# Reading an Antibody Interface with TusB, Substitution by Substitution

The target is protein TusB from Photobacterium: MLHTVTRSPFQSHALAQCLQFICAGDEILLLEDAVNVAVSENIYFDLIKNIGVKIYLLEADIIARGLQDKCDKSLDVIDYKGFVFLTEQHAQHMRWA

The starting antibody Fv, with heavy (HC) and light (LC) chains each numbered sequentially: VH: QVQLQESGPGLVKPSETLSLTCTVSGFSINSADWHWVRQAPGKGLEWLGVIDSLGETAYNTPFTSRLTISVDTSKNQFSLKLSSVTAADTAVYYCARSARRGSVHWGQGTLVTVSS VL: EIVLTQSPDFQSVTPKEKVTITCRASQSVLSYLHWYQQKPDQSPKLLIKHGSTPASGIPSRFSGSGSGTDFTLTINSLEAEDAATYYCQQFYVVPTTFGQGTKLEIK

In silico complex, binder last:
Amino acid sequence: MLHTVTRSPFQSHALAQCLQFICAGDEILLLEDAVNVAVSENIYFDLIKNIGVKIYLLEADIIARGLQDKCDKSLDVIDYKGFVFLTEQHAQHMRWA
Amino acid sequence: QVQLQESGPGLVKPSETLSLTCTVSGFSINSADWHWVRQAPGKGLEWLGVIDSLGETAYNTPFTSRLTISVDTSKNQFSLKLSSVTAADTAVYYCARSARRGSVHWGQGTLVTVSS
Amino acid sequence: EIVLTQSPDFQSVTPKEKVTITCRASQSVLSYLHWYQQKPDQSPKLLIKHGSTPASGIPSRFSGSGSGTDFTLTINSLEAEDAATYYCQQFYVVPTTFGQGTKLEIK
Repeated sequence: MLHTVTRSPFQSHALAQCLQFICAGDEILLLEDAVNVAVSENIYFDLIKNIGVKIYLLEADIIARGLQDKCDKSLDVIDYKGFVFLTEQHAQHMRWA
Repeated sequence: QVQLQESGPGLVKPSETLSLTCTVSGFSINSADWHWVRQAPGKGLEWLGVIDSLGETAYNTPFTSRLTISVDTSKNQFSLKLSSVTAADTAVYYCARSARRGSVHWGQGTLVTVSS
Repeated sequence: EIVLTQSPDFQSVTPKEKVTITCRASQSVLSYLHWYQQKPDQSPKLLIKHGSTPASGIPSRFSGSGSGTDFTLTINSLEAEDAATYYCQQFYVVPTTFGQGTKLEIK
């Protein structure tokens, strides 16, 4: 299953709720304000690095927020082609907001 | 070494605004999440709120209408303003830093008494 | 809001005994829970991070275990200097919350 998260942990519990439902083989895509967790010193950074599934961030949303130089370099940042590819790899999708 | 120091008035009158500043040394204010926590005399720890390196804030529910946390990057400081205080706001106030890998640093705390 | 309930609220203990303190979360926090020690007139001191990892410089008699909703802090051989109040804190969601505290005293 592909999970998409659109709110930061400071705005809602969307990421935390998503993390309670993930299973092996699921992947997570962070969109919109959810990309704010990518700043390496964020309180929630350990959540995205240690959860045991692949987590991706949309490049367009990072650029829109001026985060290009603030994101941890170990994170998987994808463009819109990568987003389309992820949606094709998963039969089921869930959105968290 | 990271060091945090609270400063501000030790006595505040009821209905006024409690204002505290945390001065940070050893790290840039832009490199972590910055918290305020308080402890009423003889009571437990109460989290008030946080500001991140992007200026995004989150406040504990009872304080959402009274609390403002802000950053002054030129002074490497972050601040708390708590409006409309009562005797129930008498506490030791701590500033704290949190970051990845469970990194946590606490200030020494400052007592603020709310009294006529 | 995630409520953390500690047990016991208070315990009087003899030196060299094993002490166990529990923290129960109202919902799963995975492993995102810290343990603190606070002595009178001092700031909280981090003991255990992420449920089980000792913080730097913490004596080996302190250990943490658990995940999800049930967490345990253990002091394997209590020393007189361990008389303090102990708090758990979850940092899985905002607002981050503390347990109500467990006060340990020496008999």

Every structure and every effect on binding described here comes from a computer model's assessment of the interface, not from measurement.

## 1. HC S98->R / HC R101->D / LC Y32->K

What happens when HC S98->R / HC R101->D / LC Y32->K rearranges the charges in CDR-H3 and CDR-L1? Predicted binding stays about the same, so the starting design remains the incumbent.

The lysine keeps the tyrosine's contacts with target D46 and L47 and adds a salt bridge to D46, while HC R98 rests against target I43. However, HC positions 101 and 102 lose their backbone hydrogen bonds to target D46. Gains and losses may simply cancel.

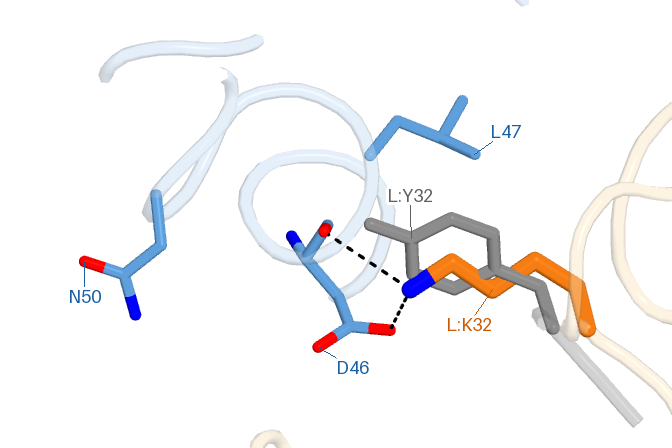
LC Y32->K beside target D46, L47 and N50, with the old side chain gray, the new one orange and the target residues blue. Dashes in these pictures mark polar contacts in a single prediction; the text counts only contacts that most of the models share.

## 2. HC E56->P

How does CDR-H2 respond to a proline, HC E56->P? The substitution is predicted to weaken binding.

The glutamate hydrogen-bonds to target S8 and lies against target F10. Proline cannot make that side-chain bond and only grazes F10. Losing this polar reach is a likely cause, though proline's restricted backbone could also matter.

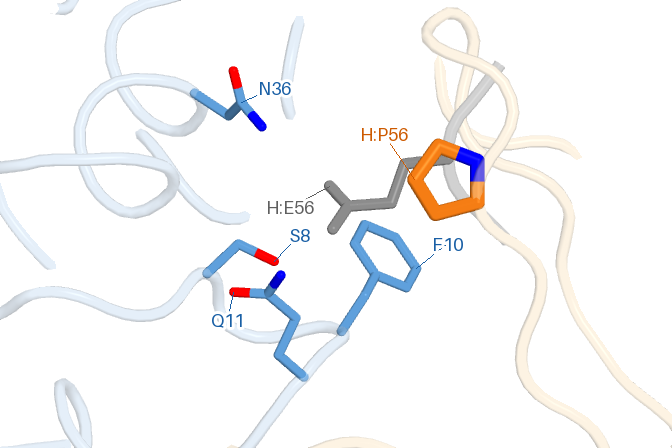
HC E56->P near target S8, F10, Q11 and N36.

## 3. LC V94->L

What does one extra carbon do in CDR-L3, with LC V94->L? It is predicted to strengthen binding, and this candidate becomes the incumbent.

Both residues touch target F10 and make a backbone hydrogen bond to target H13. Leucine gives up a backbone bond to target Y44 but packs against that residue instead, suggesting that the longer hydrocarbon better fills the space by these aromatic rings. Elsewhere, HC E56 gains packing and a hydrogen bond with target N36, while HC A58 leaves target F10.

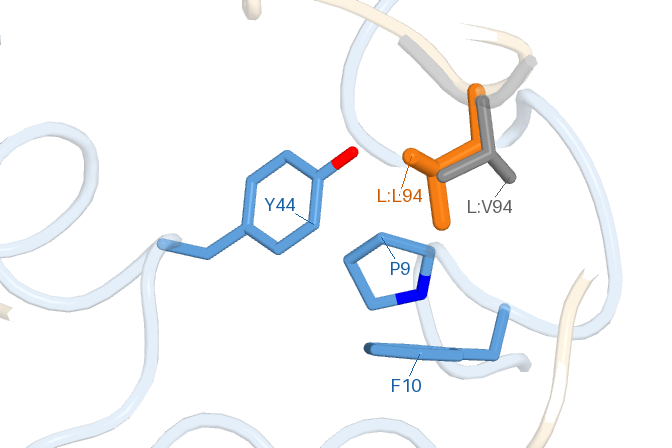
LC V94->L with target P9, F10 and Y44.

## 4. HC D52->V

Suppose a CDR-H2 acid becomes a small hydrophobic residue, HC D52->V: what follows? Affinity is expected to fall.

Valine contacts target F10 just as aspartate does, but HC V50 loses its packing with F10, and HC E56 its packing with target N36. HC D33 gains contact with target F10, and LC L94 recovers its backbone bond to target Y44. On balance, a branched, nonpolar side chain may unsettle the loop around it.

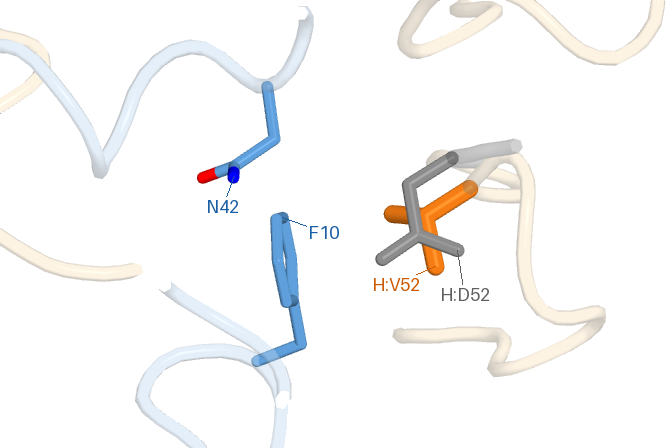
HC D52->V next to target F10 and N42.

## 5. HC R100->N

What comes of placing a neutral amide in CDR-H3, with HC R100->N? This is predicted to diminish binding sharply.

Arginine forms salt bridges with target E41 and D72 and lies along E41 and F45. Asparagine retains only the packing with E41. This acidic patch appears to call for both a positive charge and the length to deliver it.

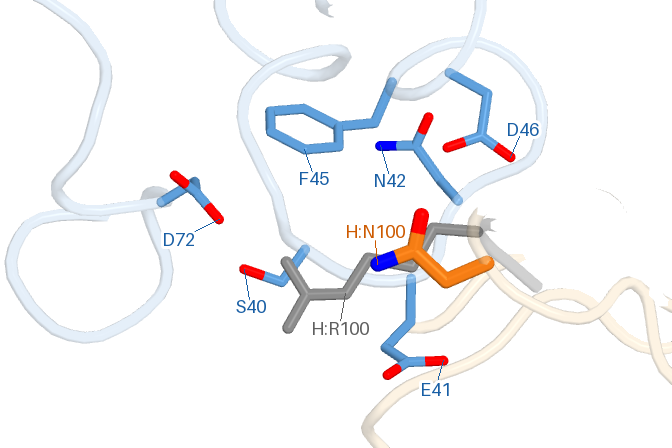
HC R100->N among target E41, F45, D72 and their neighbours.

## 6. HC E56->V

How does valine fare in place of the CDR-H2 glutamate, HC E56->V? The candidate is expected to have reduced affinity.

Valine preserves the packing against target F10 but loses the hydrogen bonds to target S8 and N36, along with the packing on N36. New contacts from HC A58 to target F10 and HC S98 to target I43 do not compensate. Together with the proline result, this points to the value of glutamate's polar tip.

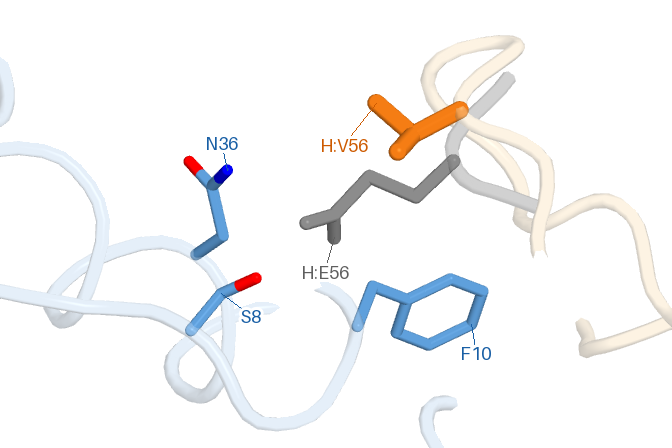
HC E56->V alongside target S8, F10 and N36.

## 7. HC L54->Y

What if CDR-H2 carries an aromatic ring, through HC L54->Y? Binding is predicted to weaken greatly.

Tyrosine touches the same target residues as leucine, namely N36, V39 and L67, and the only loss is HC E56's packing against target N36. The contacts do not explain so large an effect. One possibility is that this mostly hydrophobic patch accommodates a bulky ring and its hydroxyl poorly.

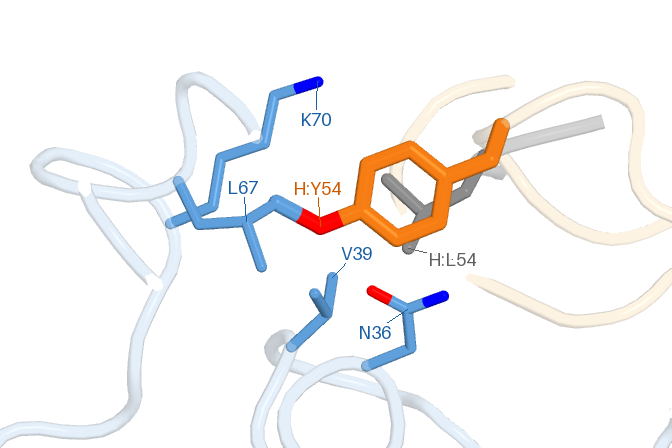
HC L54->Y facing target N36, V39, L67 and K70.

## 8. HC D52->L

Leucine branches at the same carbon as aspartate, so what does HC D52->L do? It is predicted to diminish binding severely.

Contact with target F10 persists, but HC L54 and HC E56 both stop packing against target N36, and HC E56 loses its hydrogen bond to target S8. New light-chain hydrogen bonds to target Y44 and L47 do not offset this. As with valine, a hydrophobic residue here seems to disturb its CDR-H2 neighbours.

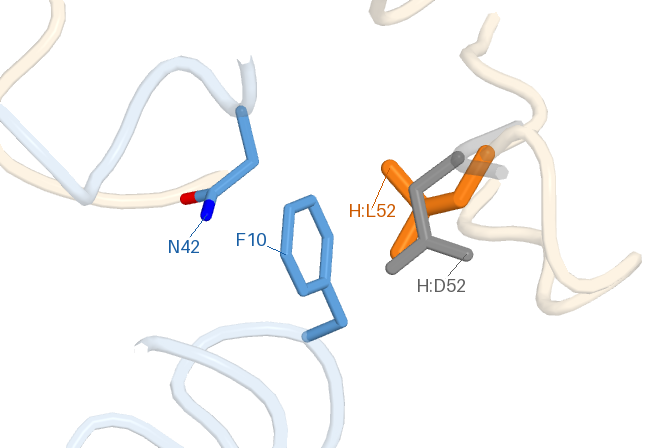
HC D52->L shown with target F10 and N42.

## 9. HC R97->H / LC Y32->F / LC Y92->K

Where does HC R97->H / LC Y32->F / LC Y92->K, spanning CDR-H3, CDR-L1 and CDR-L3, leave the design? The combination is expected to reduce affinity drastically.

In the incumbent, HC R97 only brushes target E41, LC Y32 engages target D46 and L47, and LC Y92 sits against target A16, Q20 and L47, hydrogen-bonding to Q20 and the A16 backbone. The candidate cannot be placed reliably on the target, so its contacts are unknown. Removing both tyrosine hydroxyls may matter, but no single substitution can be blamed.

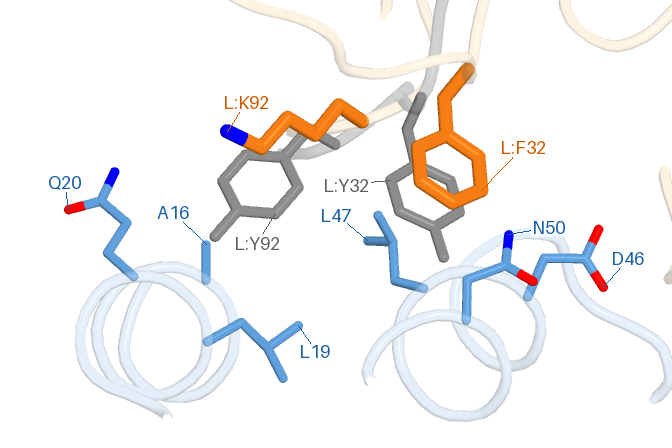
LC Y92->K / LC Y32->F with target A16, Q20, D46, L47 and nearby residues.

## 10. HC E56->T / HC R100->S / LC Y92->W

What about shrinking two side chains and enlarging another, as in HC E56->T / HC R100->S / LC Y92->W? Predicted binding is far weaker.

Threonine loses the hydrogen bonds to target S8 and N36. Serine bonds to the target backbone at S40 and E41 but lacks arginine's salt bridges, although HC R97 now pairs with target E41. Tryptophan extends the packing to target L19 while dropping tyrosine's hydrogen bonds. Each substitution removes polar contacts, and their shares of the damage cannot be separated.

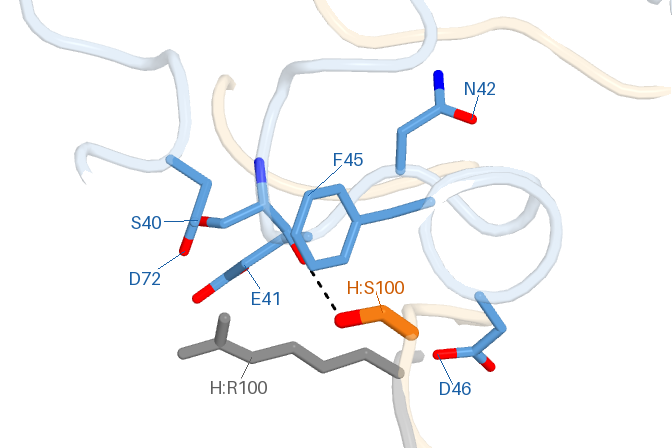
HC R100->S near target S40, E41, F45 and D72.

## 11. HC D52->N

What happens if the CDR-H2 aspartate becomes its amide, HC D52->N? The substitution is expected to enhance affinity, and it joins LC V94->L in the incumbent.

Both side chains lie against target F10 and nothing else shifts, so the contacts offer no explanation. Considering valine and leucine too, we can infer that this position prefers a compact polar group, perhaps best uncharged because a charge is costly to shield from water beside an aromatic ring.

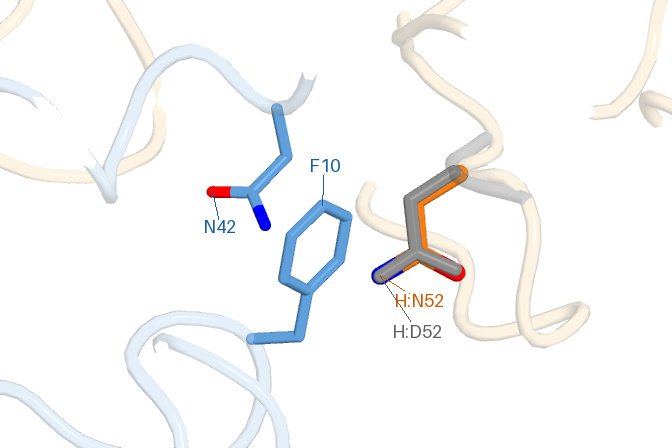
HC D52->N beside target F10 and N42.

## 12. LC S31->I

How does a larger, hydrophobic residue in CDR-L1, LC S31->I, affect things? Binding is predicted to be essentially unchanged, and the incumbent stays.

Neither serine nor isoleucine makes lasting contact with the target, which probably explains the indifference. Elsewhere, LC H50 adds packing against target D46 without evident benefit.

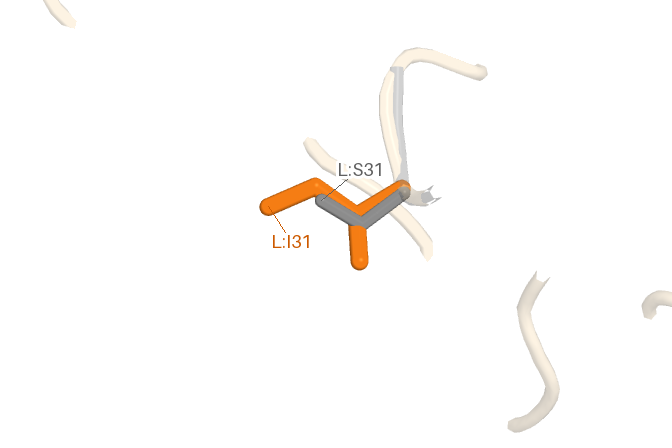
LC S31->I, with no target residue near enough to be drawn.

## 13. HC A32->G / LC S31->I / LC F91->V

And if that isoleucine comes with smaller residues in CDR-H1 and CDR-L3, as HC A32->G / LC S31->I / LC F91->V? Together they are predicted to boost binding, and all three pass into the incumbent.

HC position 32 skims target E41 before and after, and LC I31 just reaches target N50. LC V91 gives up phenylalanine's packing against target I43 for glancing contact with target Y44 and L47. The gains appear elsewhere in CDR-L1: LC S28 adds a hydrogen bond to target Q20, LC L30 packs against Q20, and LC Y32 bonds to target N50. Less bulk may let this loop settle differently, but the credit belongs to the set.

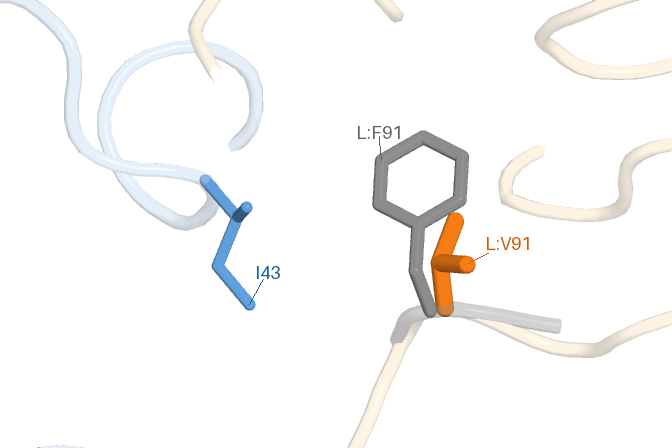
LC F91->V next to target I43.

## 14. HC S98->D

What does an acid do in CDR-H3, with HC S98->D? It is predicted to weaken binding.

Serine lightly touches target E41 and I43, whereas aspartate holds no stable contact. Around it, HC R100 loses target F45 and the salt bridge to target D72, and HC D33 loses its bond to the target I43 backbone. HC R101 gains contact with target E41 and a salt bridge to target D46. A negative charge near this acidic surface plausibly rearranges the loop at a net cost.

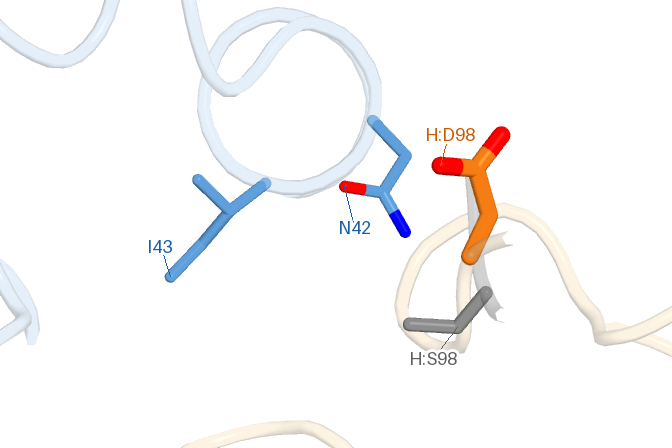
HC S98->D by target N42 and I43.

## 15. HC L54->I

What is the effect of moving a branch point in CDR-H2, HC L54->I? Expected affinity holds about level, so the incumbent keeps leucine.

Isoleucine covers the same target N36, V39 and L67. Set beside the tyrosine result, this suggests that the patch wants a medium-sized aliphatic side chain and tolerates either shape.

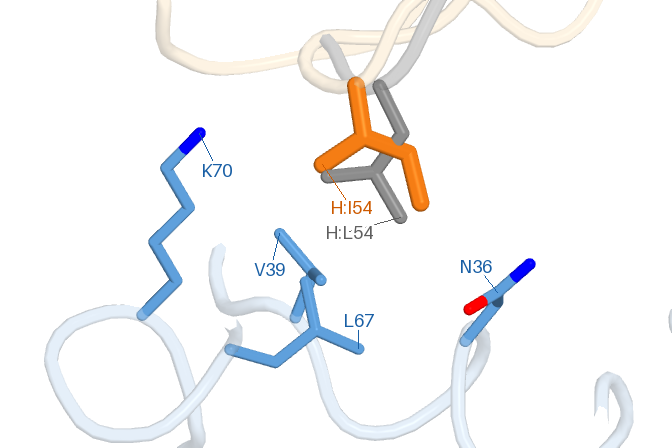
HC L54->I with target N36, V39, L67 and K70.

## 16. HC D33->Y / HC E56->A / LC Y92->M

How does the interface take HC D33->Y / HC E56->A / LC Y92->M, in CDR-H1, CDR-H2 and CDR-L3? A steep loss of binding is predicted.

In the incumbent, HC D33 touches target N42 and hydrogen-bonds to the target I43 backbone, HC E56 bonds to target S8 and N36, and LC Y92 bonds to target A16 and Q20. The model finds no trustworthy arrangement for the new complex. Replacing several polar anchors at once is a plausible cause, though their separate effects remain unresolved.

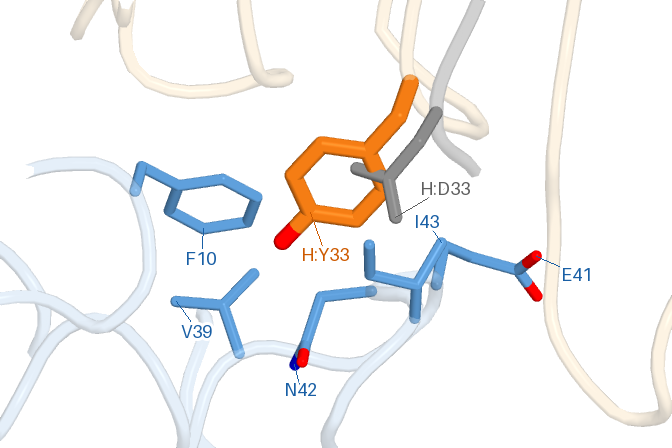
HC D33->Y amid target F10, V39, E41, N42 and I43.

## 17. HC T57->I / HC R97->H / LC Y92->N

What should we expect of HC T57->I / HC R97->H / LC Y92->N, in CDR-H2, CDR-H3 and CDR-L3? The set is predicted to diminish binding.

HC position 57 only grazes target F10 either way. Histidine loses the salt bridge that HC R97 makes to target E41 in this incumbent. Asparagine, much shorter than tyrosine, retains only faint contact around target A16, Q20 and L47, and LC Y32 loses its bond to target N50. Any of these losses could contribute.

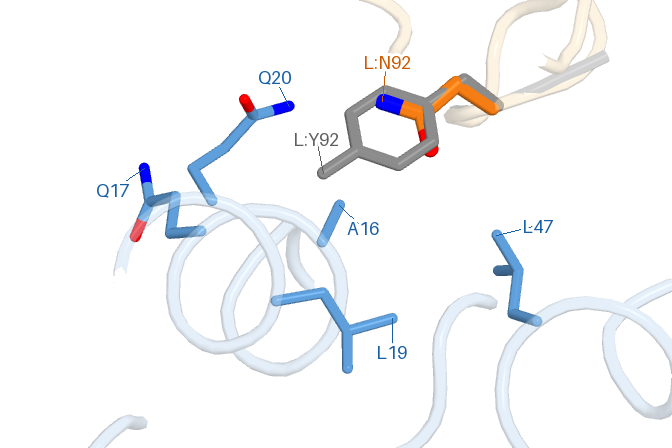
LC Y92->N opposite target A16, Q17, L19, Q20 and L47.

## What TusB wants from a binder

The best design overall is candidate 13, which carries HC A32->G / HC D52->N / LC S31->I / LC F91->V / LC V94->L and is predicted to bind far more strongly than the start, with a confidently modelled interface.

Its sequence: VH: QVQLQESGPGLVKPSETLSLTCTVSGFSINSGDWHWVRQAPGKGLEWLGVINSLGETAYNTPFTSRLTISVDTSKNQFSLKLSSVTAADTAVYYCARSARRGSVHWGQGTLVTVSS VL: EIVLTQSPDFQSVTPKEKVTITCRASQSVLIYLHWYQQKPDQSPKLLIKHGSTPASGIPSRFSGSGSGTDFTLTINSLEAEDAATYYCQQVYVLPTTFGQGTKLEIK

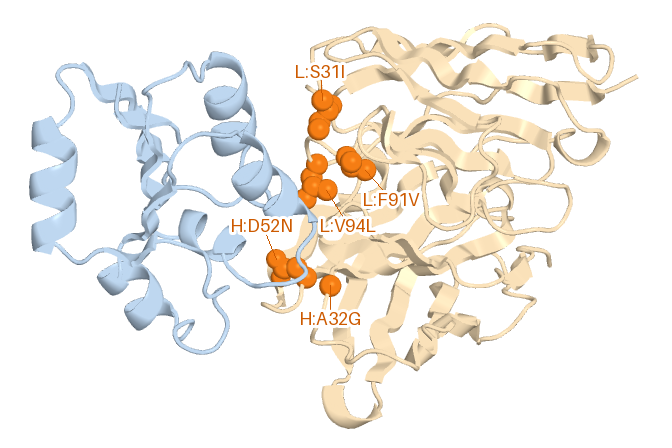
The whole final complex, with the target pale blue, the binder pale orange and the side chains that differ from the start as orange spheres.

Around target F10, the predictions favor hydrophobic packing supported by polar residues. That means leucine at LC 94 to reach target Y44, a compact neutral amide at HC 52, and glutamate at HC 56 to hydrogen-bond with target S8 and N36. Nearby, target V39 and L67 suit leucine or isoleucine at HC 54.

At the acidic patch of target E41 and D72, they favor a long, positive arginine at HC 100. They also support keeping HC R97 for target E41, HC D33 for the target I43 backbone, and LC Y92, whose ring and hydroxyl engage the target helix at A16 and Q20, although the evidence for these three comes only from combined substitutions. Likewise, small residues at HC 32 and LC 91 are favored as a set with LC I31.

The predictions argue against branched hydrophobic residues at HC 52, tyrosine at HC 54, an acid at HC 98, and shorter, uncharged replacements at HC 56 or HC 100.